Q: What are the target and the starting design?

A: The target is a putative mTERF-family transcription regulator from Rosoideae, possibly a single domain of it: MEFDPSSATFMKALYVISVTDTLKWEQKMKFYSKWGWTEDDVLLAFRRSPLFMSFSEKIISSKMDFYVNTMGCQPSDVVGCPDVLTYSLEKRIIPRCSVIRLLQLEGLIAKEDVSILTILQKSEKWFLERFVIKYQEQVPELLTSYKEKISLAKIGLGLDERGGVKQV

The starting design is a 65-residue minibinder: MSSSESSSSDSVLFRFAFKFLRRAEEALERARRSGSSRRSREAREDAPFYVIVALFFLLKAARSR

Here is the predicted structure of the unmutated complex.
Amino acid sequence: MEFDPSSATFMKALYVISVTDTLKWEQKMKFYSKWGWTEDDVLLAFRRSPLFMSFSEKIISSKMDFYVNTMGCQPSDVVGCPDVLTYSLEKRIIPRCSVIRLLQLEGLIAKEDVSILTILQKSEKWFLERFVIKYQEQVPELLTSYKEKISLAKIGLGLDERGGVKQV
Amino acid sequence: MSSSESSSSDSVLFRFAFKFLRRAEEALERARRSGSSRRSREAREDAPFYVIVALFFLLKAARSR
């Protein structure tokens, strides 16, 4: 039997199991069922990217609400790529989704050609080249506006770290 | 209600462990039948993850008793 207990995914799974009280597992199952996830869906997402299970329900709710109610994703789409629940709402999710939404409103990209969840998983360099720099001539303020959103989020994040409940 | 809730919480960890053990068995059976596909190789590599993590769920449940 071949396995690598030092793999990042395996180590993250053990961490989540070690820090999550038994009663919280039942609470998390009830929480995700409100978004339509079955128990099998939760276990599949956990296998793919365990760390989201260590985040508070409040933090996950804000991200799921944004994906589903603001960006029109299906809750089941997130089961396939749970890493998107671990990204910063202010530094990554909102800035990138704002660029995509603007480009769609300007008619520069088609809604069918772009998966928000796929785009969020790409590197910053890839995103800048494919969506920000590529469309600078059509939307001249795009790069500056994008970088300004991230800078403002860094200032707000510092306040959260000093005053809020920390998550992994 | 609290007694029922405590039993339900332990039951969740056992359910997770057994679901992972079943996924390990399915992965090994799929790998045995196919052998060459990329999806089959990935399933075979997943089986140890499912087994070890299932054991950690069982250990956590046992320690809370």
């Amino acid at each position: 039997m071949e396995f690598d207990p030092s793999s990042a995914t395996f180590m993250k799974a053990l961490y989540v199991i070690s820090v999550t009280d038994t009663l919280k597992w039942e609470q998390k199952m009830k929480f995700y069922s409100k978004w339509g996830w079955t128990e099998d869906d939760v276990l599949l997402a956990f296998r793919r990217s365990p760390l989201f299970m260590s985040f508070s329900e409040k933090i996950i709710s804000s991200k799921m609400d944004f994906y589903v109610n603001t960006m029109g994703c299906q809750p089941s789409d997130v089961v396939g790529c749970p890493d998107v629940l671990t990204y910063s709402l202010e530094k990554r999710i909102i800035p990138r989704c704002s660029v995509i939404r603007l480009l769609q409103l300007e008619g520069l990209i088609a809604k069918e050609d772009v998966s928000i969840l796929t785009i969020l998983q790409k590197s910053e360099k890839w995103f800048l080249e494919r969506f920000v720099i590529k469309y600078q001539e059509q939307v001249p303020e795009l790069l500056t506006s994008y970088k300004e959103k991230i800078s403002l989020a860094k200032i707000g994040l510092g306040l959260d770290e000093r005053g809020g409940v920390k998550q992994v | 209600m609290s007694s029922s809730e405590s039993s339900s919480s332990d039951s969740v960890l056992f359910r997770f462990a057994f679901k992972f053990l079943r996924r390990a068995e399915e992965a090994l059976e799929r790998a045995r039948r196919s052998g060459s596909s990329r999806r089959s190789r990935e399933a075979r590599e997943d089986a140890p993850f499912y087994v070890i993590v299932a054991l950690f769920f069982l250990l956590k449940a046992a320690r809370s008793r």

Each statement about binding is a prediction drawn from a modelled interface, so structures and outcomes alike are computed, not measured.

Q: How does the binder sit?

A: Two helices lie against a helical face of the target. On the first, binder Phe16 meets target Trp25 and Met29, while binder Arg15 and Lys19 form salt bridges with target Glu39. On the second, binder Phe49, Val53, Phe56 and Phe57 cover a hydrophobic stretch including target Phe10, Leu14 and Ile17. Binder Asp46 and Tyr50 engage target Arg47.

Q: The first round swaps I52G, where binder Ile52 rests against target Phe10. What happens?

A: The design is predicted to bind far better and becomes the best design so far. Gly52 only grazes target Phe10, and binder Arg15 switches its salt bridge from target Glu39 to Glu26. Removing the side chain may relieve crowding and let the helices settle differently.

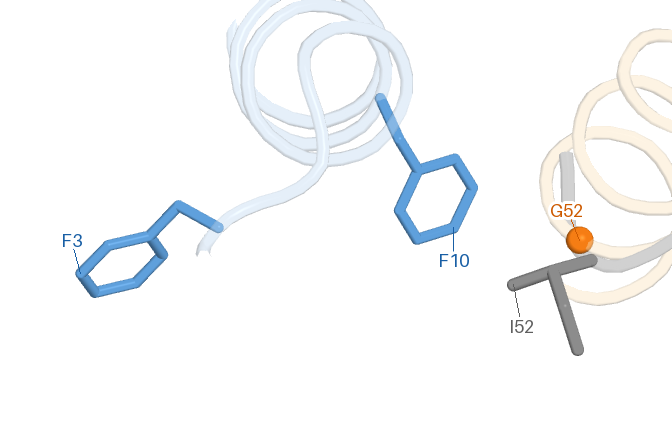
The I52G swap near target Phe3 and Phe10, with the old side chain gray, the new one orange and target residues blue. These views use one predicted model apiece and draw its polar contacts as dashes; the text follows the consensus of the predictions, so the two can differ.

Q: Next is V12I+F16L+G52L. Binder Val12 touches target Thr22 and Glu26, Phe16 meets target Trp25, Glu26 and Met29, and Gly52 skims target Phe10.

A: This is expected to be a weaker binder. Ile12 loses target Thr22, Leu16 loses target Glu26, and Leu52 presses on target Phe10. Renewed bulk at 52 or the missing ring at 16 could be responsible.

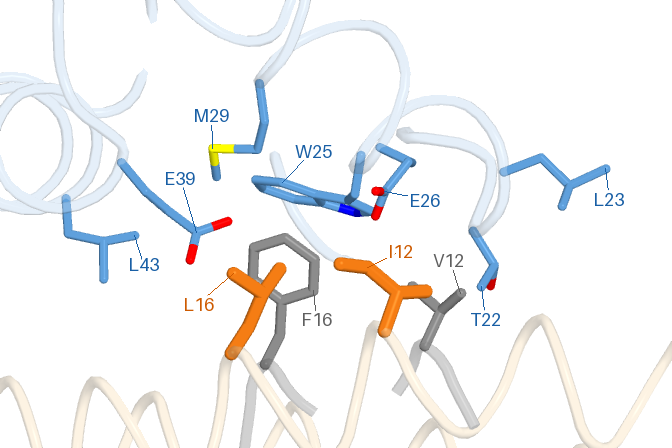
F16L and V12I among target Thr22, Trp25, Glu26 and Met29.

Q: What about S9I+F18S+E26R? Binder Ser9 brushes target Thr22 and Leu23, while binder Phe18 and Glu26 make no lasting contact.

A: The design is predicted to bind better, and all three swaps carry forward. Ile9 nestles against target Thr22 and Leu23, Arg26 forms a salt bridge with target Asp40, and Ser18 stays clear. Added hydrophobic contact and charge pairing are both plausible contributors.

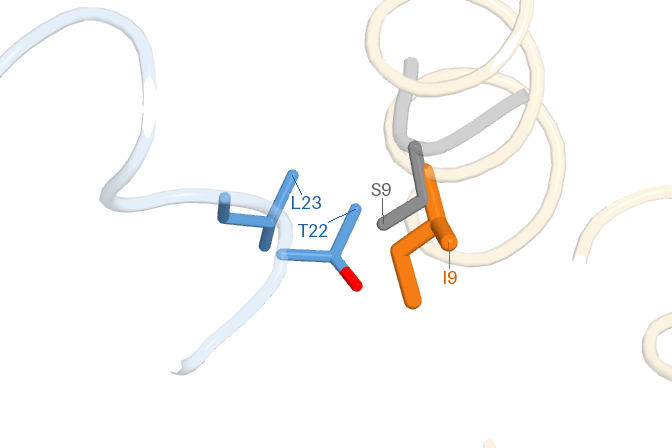
S9I beside target Thr22 and Leu23.

Q: And F16L+E45K+Y50E? Binder Phe16 covers target Trp25, Glu26 and Met29, while Tyr50 lies against target Arg47 and Glu45 just reaches it.

A: It is predicted to bind far worse, and no reliable placement emerges. Two aromatic contacts are removed at once, which may explain it, but the swaps cannot be separated.

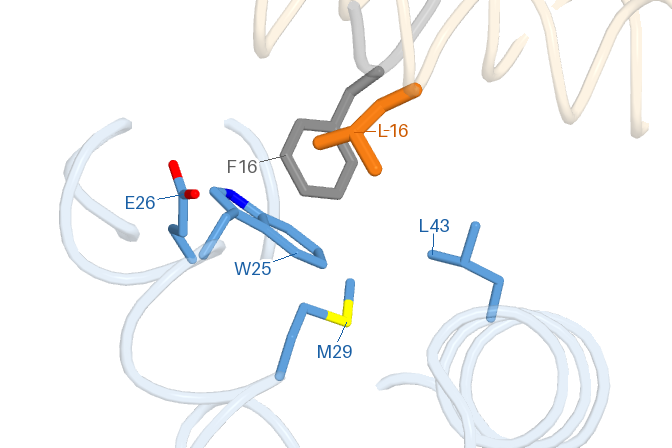
F16L with target Trp25, Glu26 and Met29.

Q: What does V12I do alone, with binder Val12 now touching target Thr22?

A: Predicted binding is about the same, so Val12 stays. Ile12 also reaches target Leu23, to no evident benefit. This suggests the other two swaps caused the second round's loss, though the background has since changed.

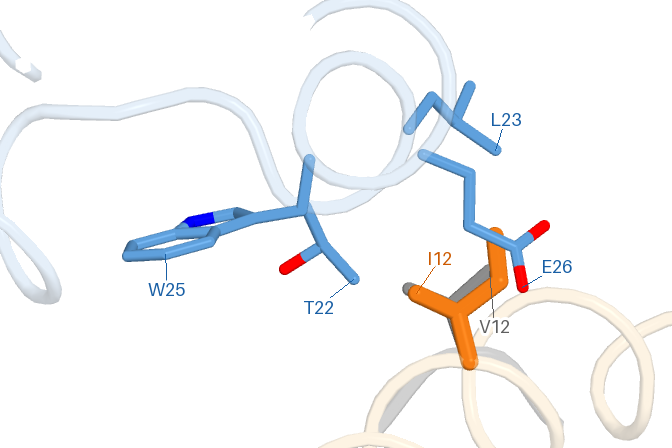
V12I near target Thr22 and Leu23.

Q: In K19H+G52I, binder Lys19 starts out paired with target Glu39, and Gly52 is just within reach of target Phe10. How does that fare?

A: A far weaker binder is expected. The pose shifts: His19 touches target Leu43 and hydrogen-bonds to target Arg47, while Ile52 meets target Leu14. Losing the lysine's salt bridge and refilling position 52 may both hurt.

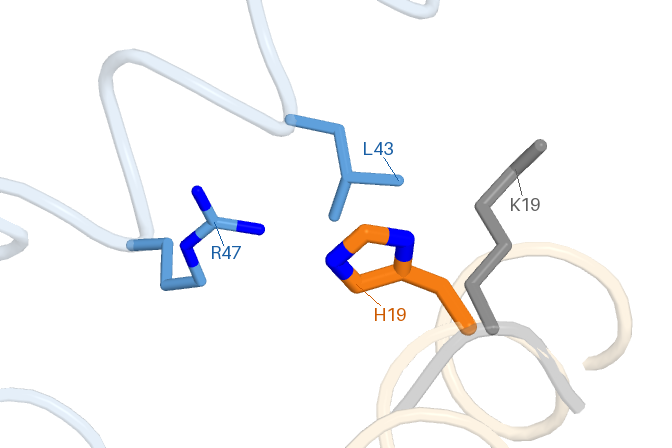
K19H near target Leu43 and Arg47, with the old binder laid onto the new pose.

Q: What of D10R+P48V, where neither binder residue keeps a steady hold on the target?

A: This is predicted to bind better and becomes the best design so far. Neither new side chain makes lasting contact, although binder Glu5 now touches target Leu23. The contacts don't explain the gain; replacing proline might steady the second helix.

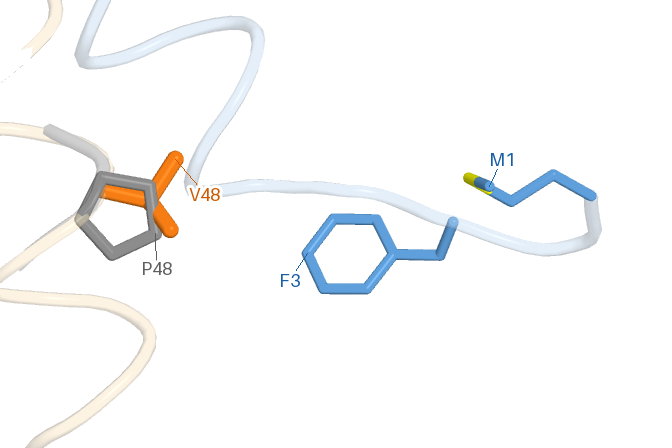
P48V near target Met1 and Phe3.

Q: D46E+Y50I alters two binder residues at target Arg47: Asp46 forms a salt bridge with it and Tyr50 leans on it. What follows?

A: The design is expected to be a far weaker binder, with no trustworthy pose. Glutamate keeps the charge but changes the reach, and isoleucine lacks a flat ring to lay against arginine. Either could disturb the site.

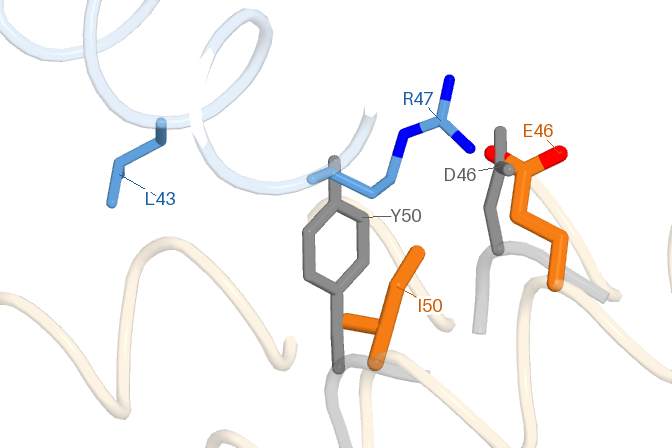
D46E and Y50I with target Leu43 and Arg47.

Q: How about R23L+E45R+G52L? Binder Arg23 now pairs with target Asp40 and touches Leu43; Glu45 and Gly52 lightly brush target Arg47 and Phe10, respectively.

A: It is predicted to bind worse. Leu23 on the binder keeps target Leu43 but forfeits the salt bridge, Arg45 remains peripheral, and Leu52 contacts target Phe10. Binder Phe49 loses target Phe46, which would fit bulk at 52 disturbing nearby packing, though the lost charge may also count.

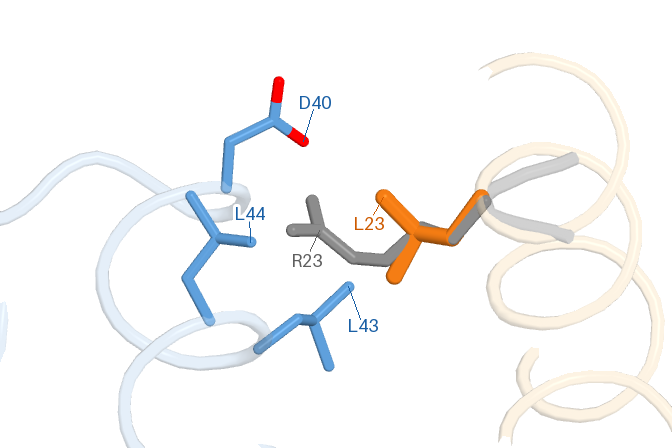
R23L beside target Asp40, Leu43 and Leu44.

Q: What happens with F57E, where binder Phe57 sits against target Ile17 and Trp25?

A: Far worse binding is predicted. Glu57 retains target Ile17 but loses Trp25. This lone swap puts a charge against a hydrophobic patch, where shedding its surrounding water is probably costly.

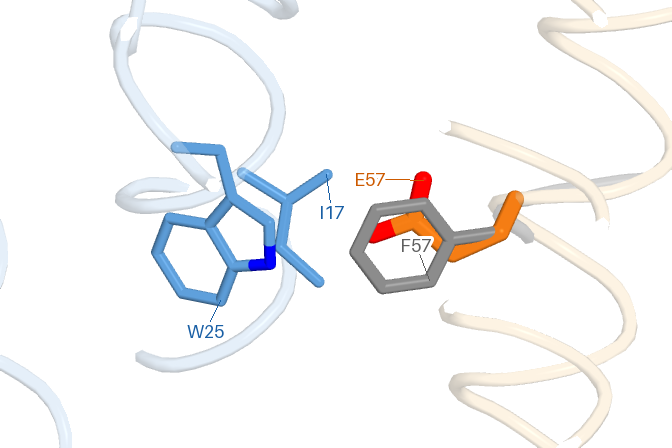
F57E with target Ile17 and Trp25.

Q: Then comes K19H+R23Q+Y50R. Binder Lys19 and Arg23 pair with target Glu39 and Asp40, and Tyr50 rests on target Arg47.

A: This is expected to be a far weaker binder, and its position on the target is uncertain. Two charged partners for the acidic patch are removed, and an arginine at 50 could repel target Arg47.

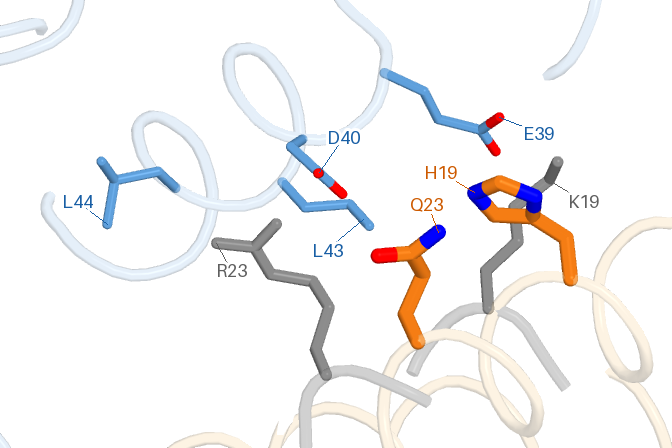
K19H and R23Q near target Glu39, Asp40 and Leu43.

Q: And E45K+F57M, with binder Glu45 at the fringe of target Arg47 and Phe57 against target Ile17 and Trp25?

A: Predicted binding hardly changes, and neither swap is kept. Met57 holds both contacts, while Lys45 only skims target Asp4 and Arg47. Considered alongside the glutamate result, this suggests position 57 needs hydrophobic bulk more than a ring.

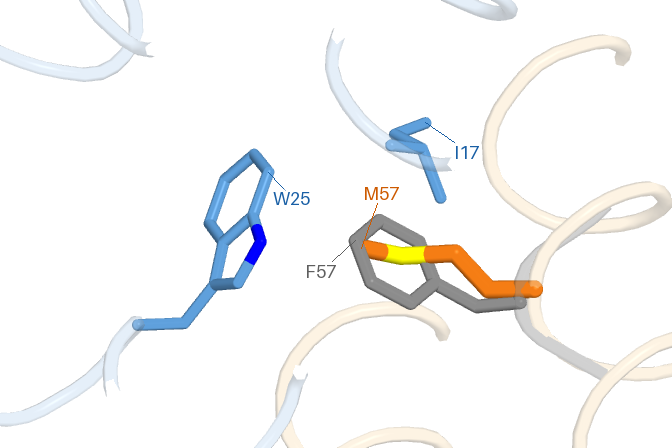
F57M with target Ile17 and Trp25.

Q: What about L13P+Y50F? Binder Leu13 touches target Thr22, and Tyr50 touches target Arg47.

A: The design is predicted to bind far worse. Both new residues keep those contacts, but binder Ile9 loses target Thr22 and Glu5 loses target Leu23. Proline may distort the first helix, and the tyrosine's hydroxyl might matter too.

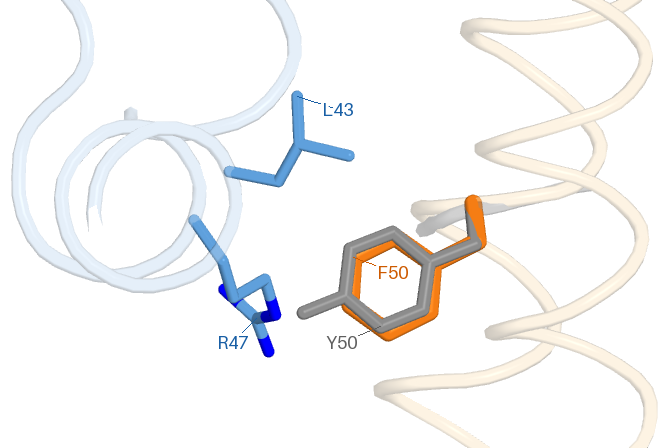
Y50F beside target Leu43 and Arg47.

Q: In F49I+V53Y, binder Phe49 starts among target Thr9, Phe10, Ala13, Phe46 and Arg47, and Val53 against target Phe10. What is the result?

A: A far weaker binder is expected, without a dependable pose. Isoleucine probably cannot fill the ring's space, while tyrosine may be too large for the valine's.

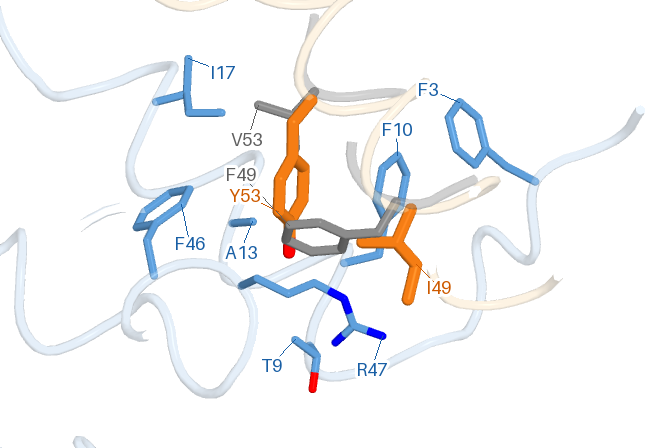
F49I and V53Y among target Phe10, Ala13, Phe46 and Arg47.

Q: How does F16M+Y50P fare, given binder Phe16 on target Trp25, Glu26 and Met29, and Tyr50 on target Arg47?

A: It is predicted to bind far worse, and the modelled placement is unreliable. Both rings' contacts are at stake, and proline may additionally kink the second helix.

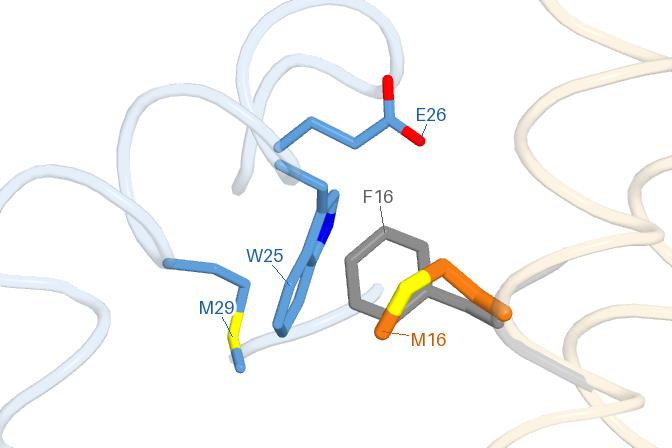
F16M near target Trp25, Glu26 and Met29, with the variant laid onto the earlier design's pose.

Q: And I9V+F16I? Binder Ile9 spans target Thr22 and Leu23, and Phe16 spans target Trp25, Glu26 and Met29.

A: This is expected to be a weaker binder. Val9 no longer reaches target Leu23, nor Ile16 target Met29. Both smaller side chains seem to leave hydrophobic surface uncovered.

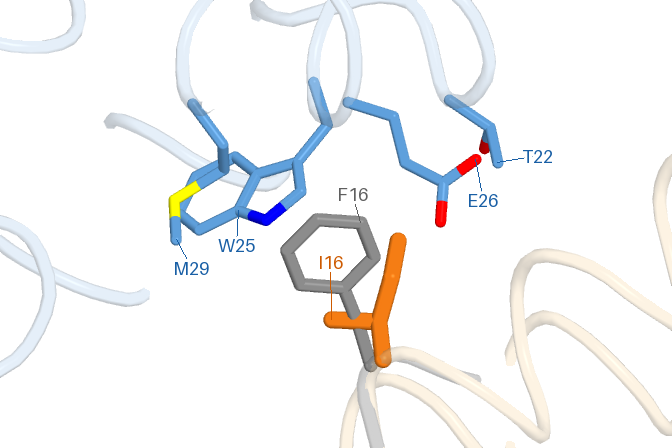
F16I with target Trp25, Glu26 and Met29.

Q: What does R26L do, where binder Arg26 forms a salt bridge with target Asp40?

A: The design is predicted to bind about as well, and Arg26 stays. Leu26 makes no lasting contact, so that bridge appears dispensable, perhaps because binder Arg23 also pairs with target Asp40.

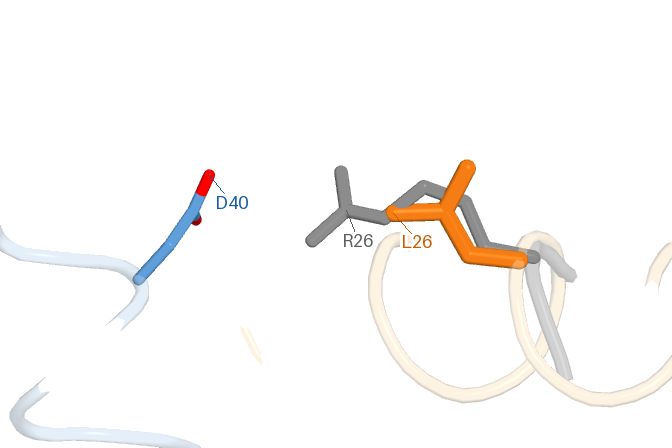
R26L near target Asp40.

Q: And L28F, where binder Leu28 has no stable contact with the target?

A: Predicted binding is essentially unchanged, and the swap is not kept. Phe28 also stays clear of the target, which likely explains the indifference.

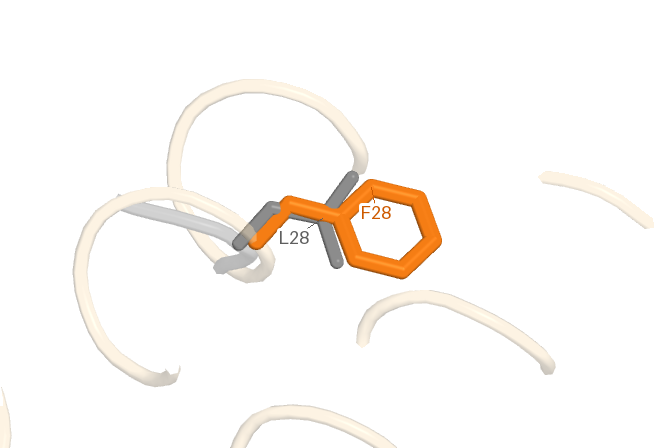
L28F, with no target residue close enough to be drawn.

Q: Which design is best overall?

A: The one carrying S9I+D10R+F18S+E26R+P48V+I52G, predicted to bind far better than the start, with a confidently modelled interface: MSSSESSSIRSVLFRFASKFLRRAERALERARRSGSSRRSREAREDAVFYVGVALFFLLKAARSR

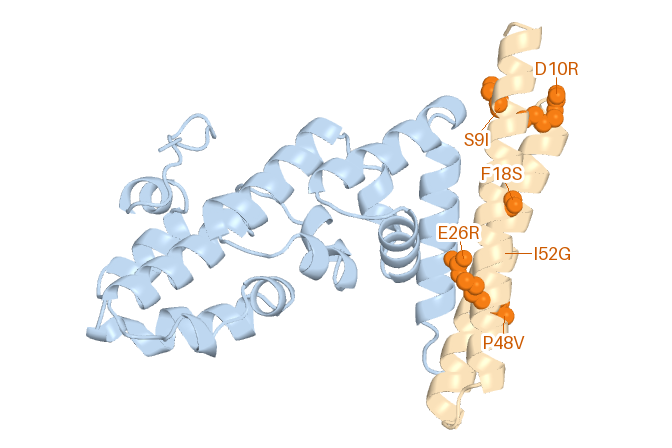
The final complex, with the target pale blue, the binder pale orange and side chains that differ from the start as orange spheres.

Q: What does this target want from a binder?

A: The predictions favor hydrophobic coverage flanked by matching charges. The clearest evidence comes from single swaps: glycine at binder position 52 leaves room by target Phe10, and position 57 favors a large nonpolar side chain over an acid against target Ile17 and Trp25.

Combined swaps suggest, less firmly, keeping binder Phe16 over target Trp25 and Met29, Phe49 and the compact Val53 at target Phe10, and Ile9 at target Thr22 and Leu23. They also favor binder Lys19 and Arg23 opposite target Glu39 and Asp40, and Asp46 and Tyr50 at target Arg47. Every variant replacing Tyr50 is predicted to bind far worse, though each carries other swaps. Binder positions 12, 26 and 28 tolerate the substitutions tried alone.

The predictions argue against bulk at 52, a negative charge at 57, loss of the aromatic residues at 16, 49 and 50, and new prolines in the contacting helices.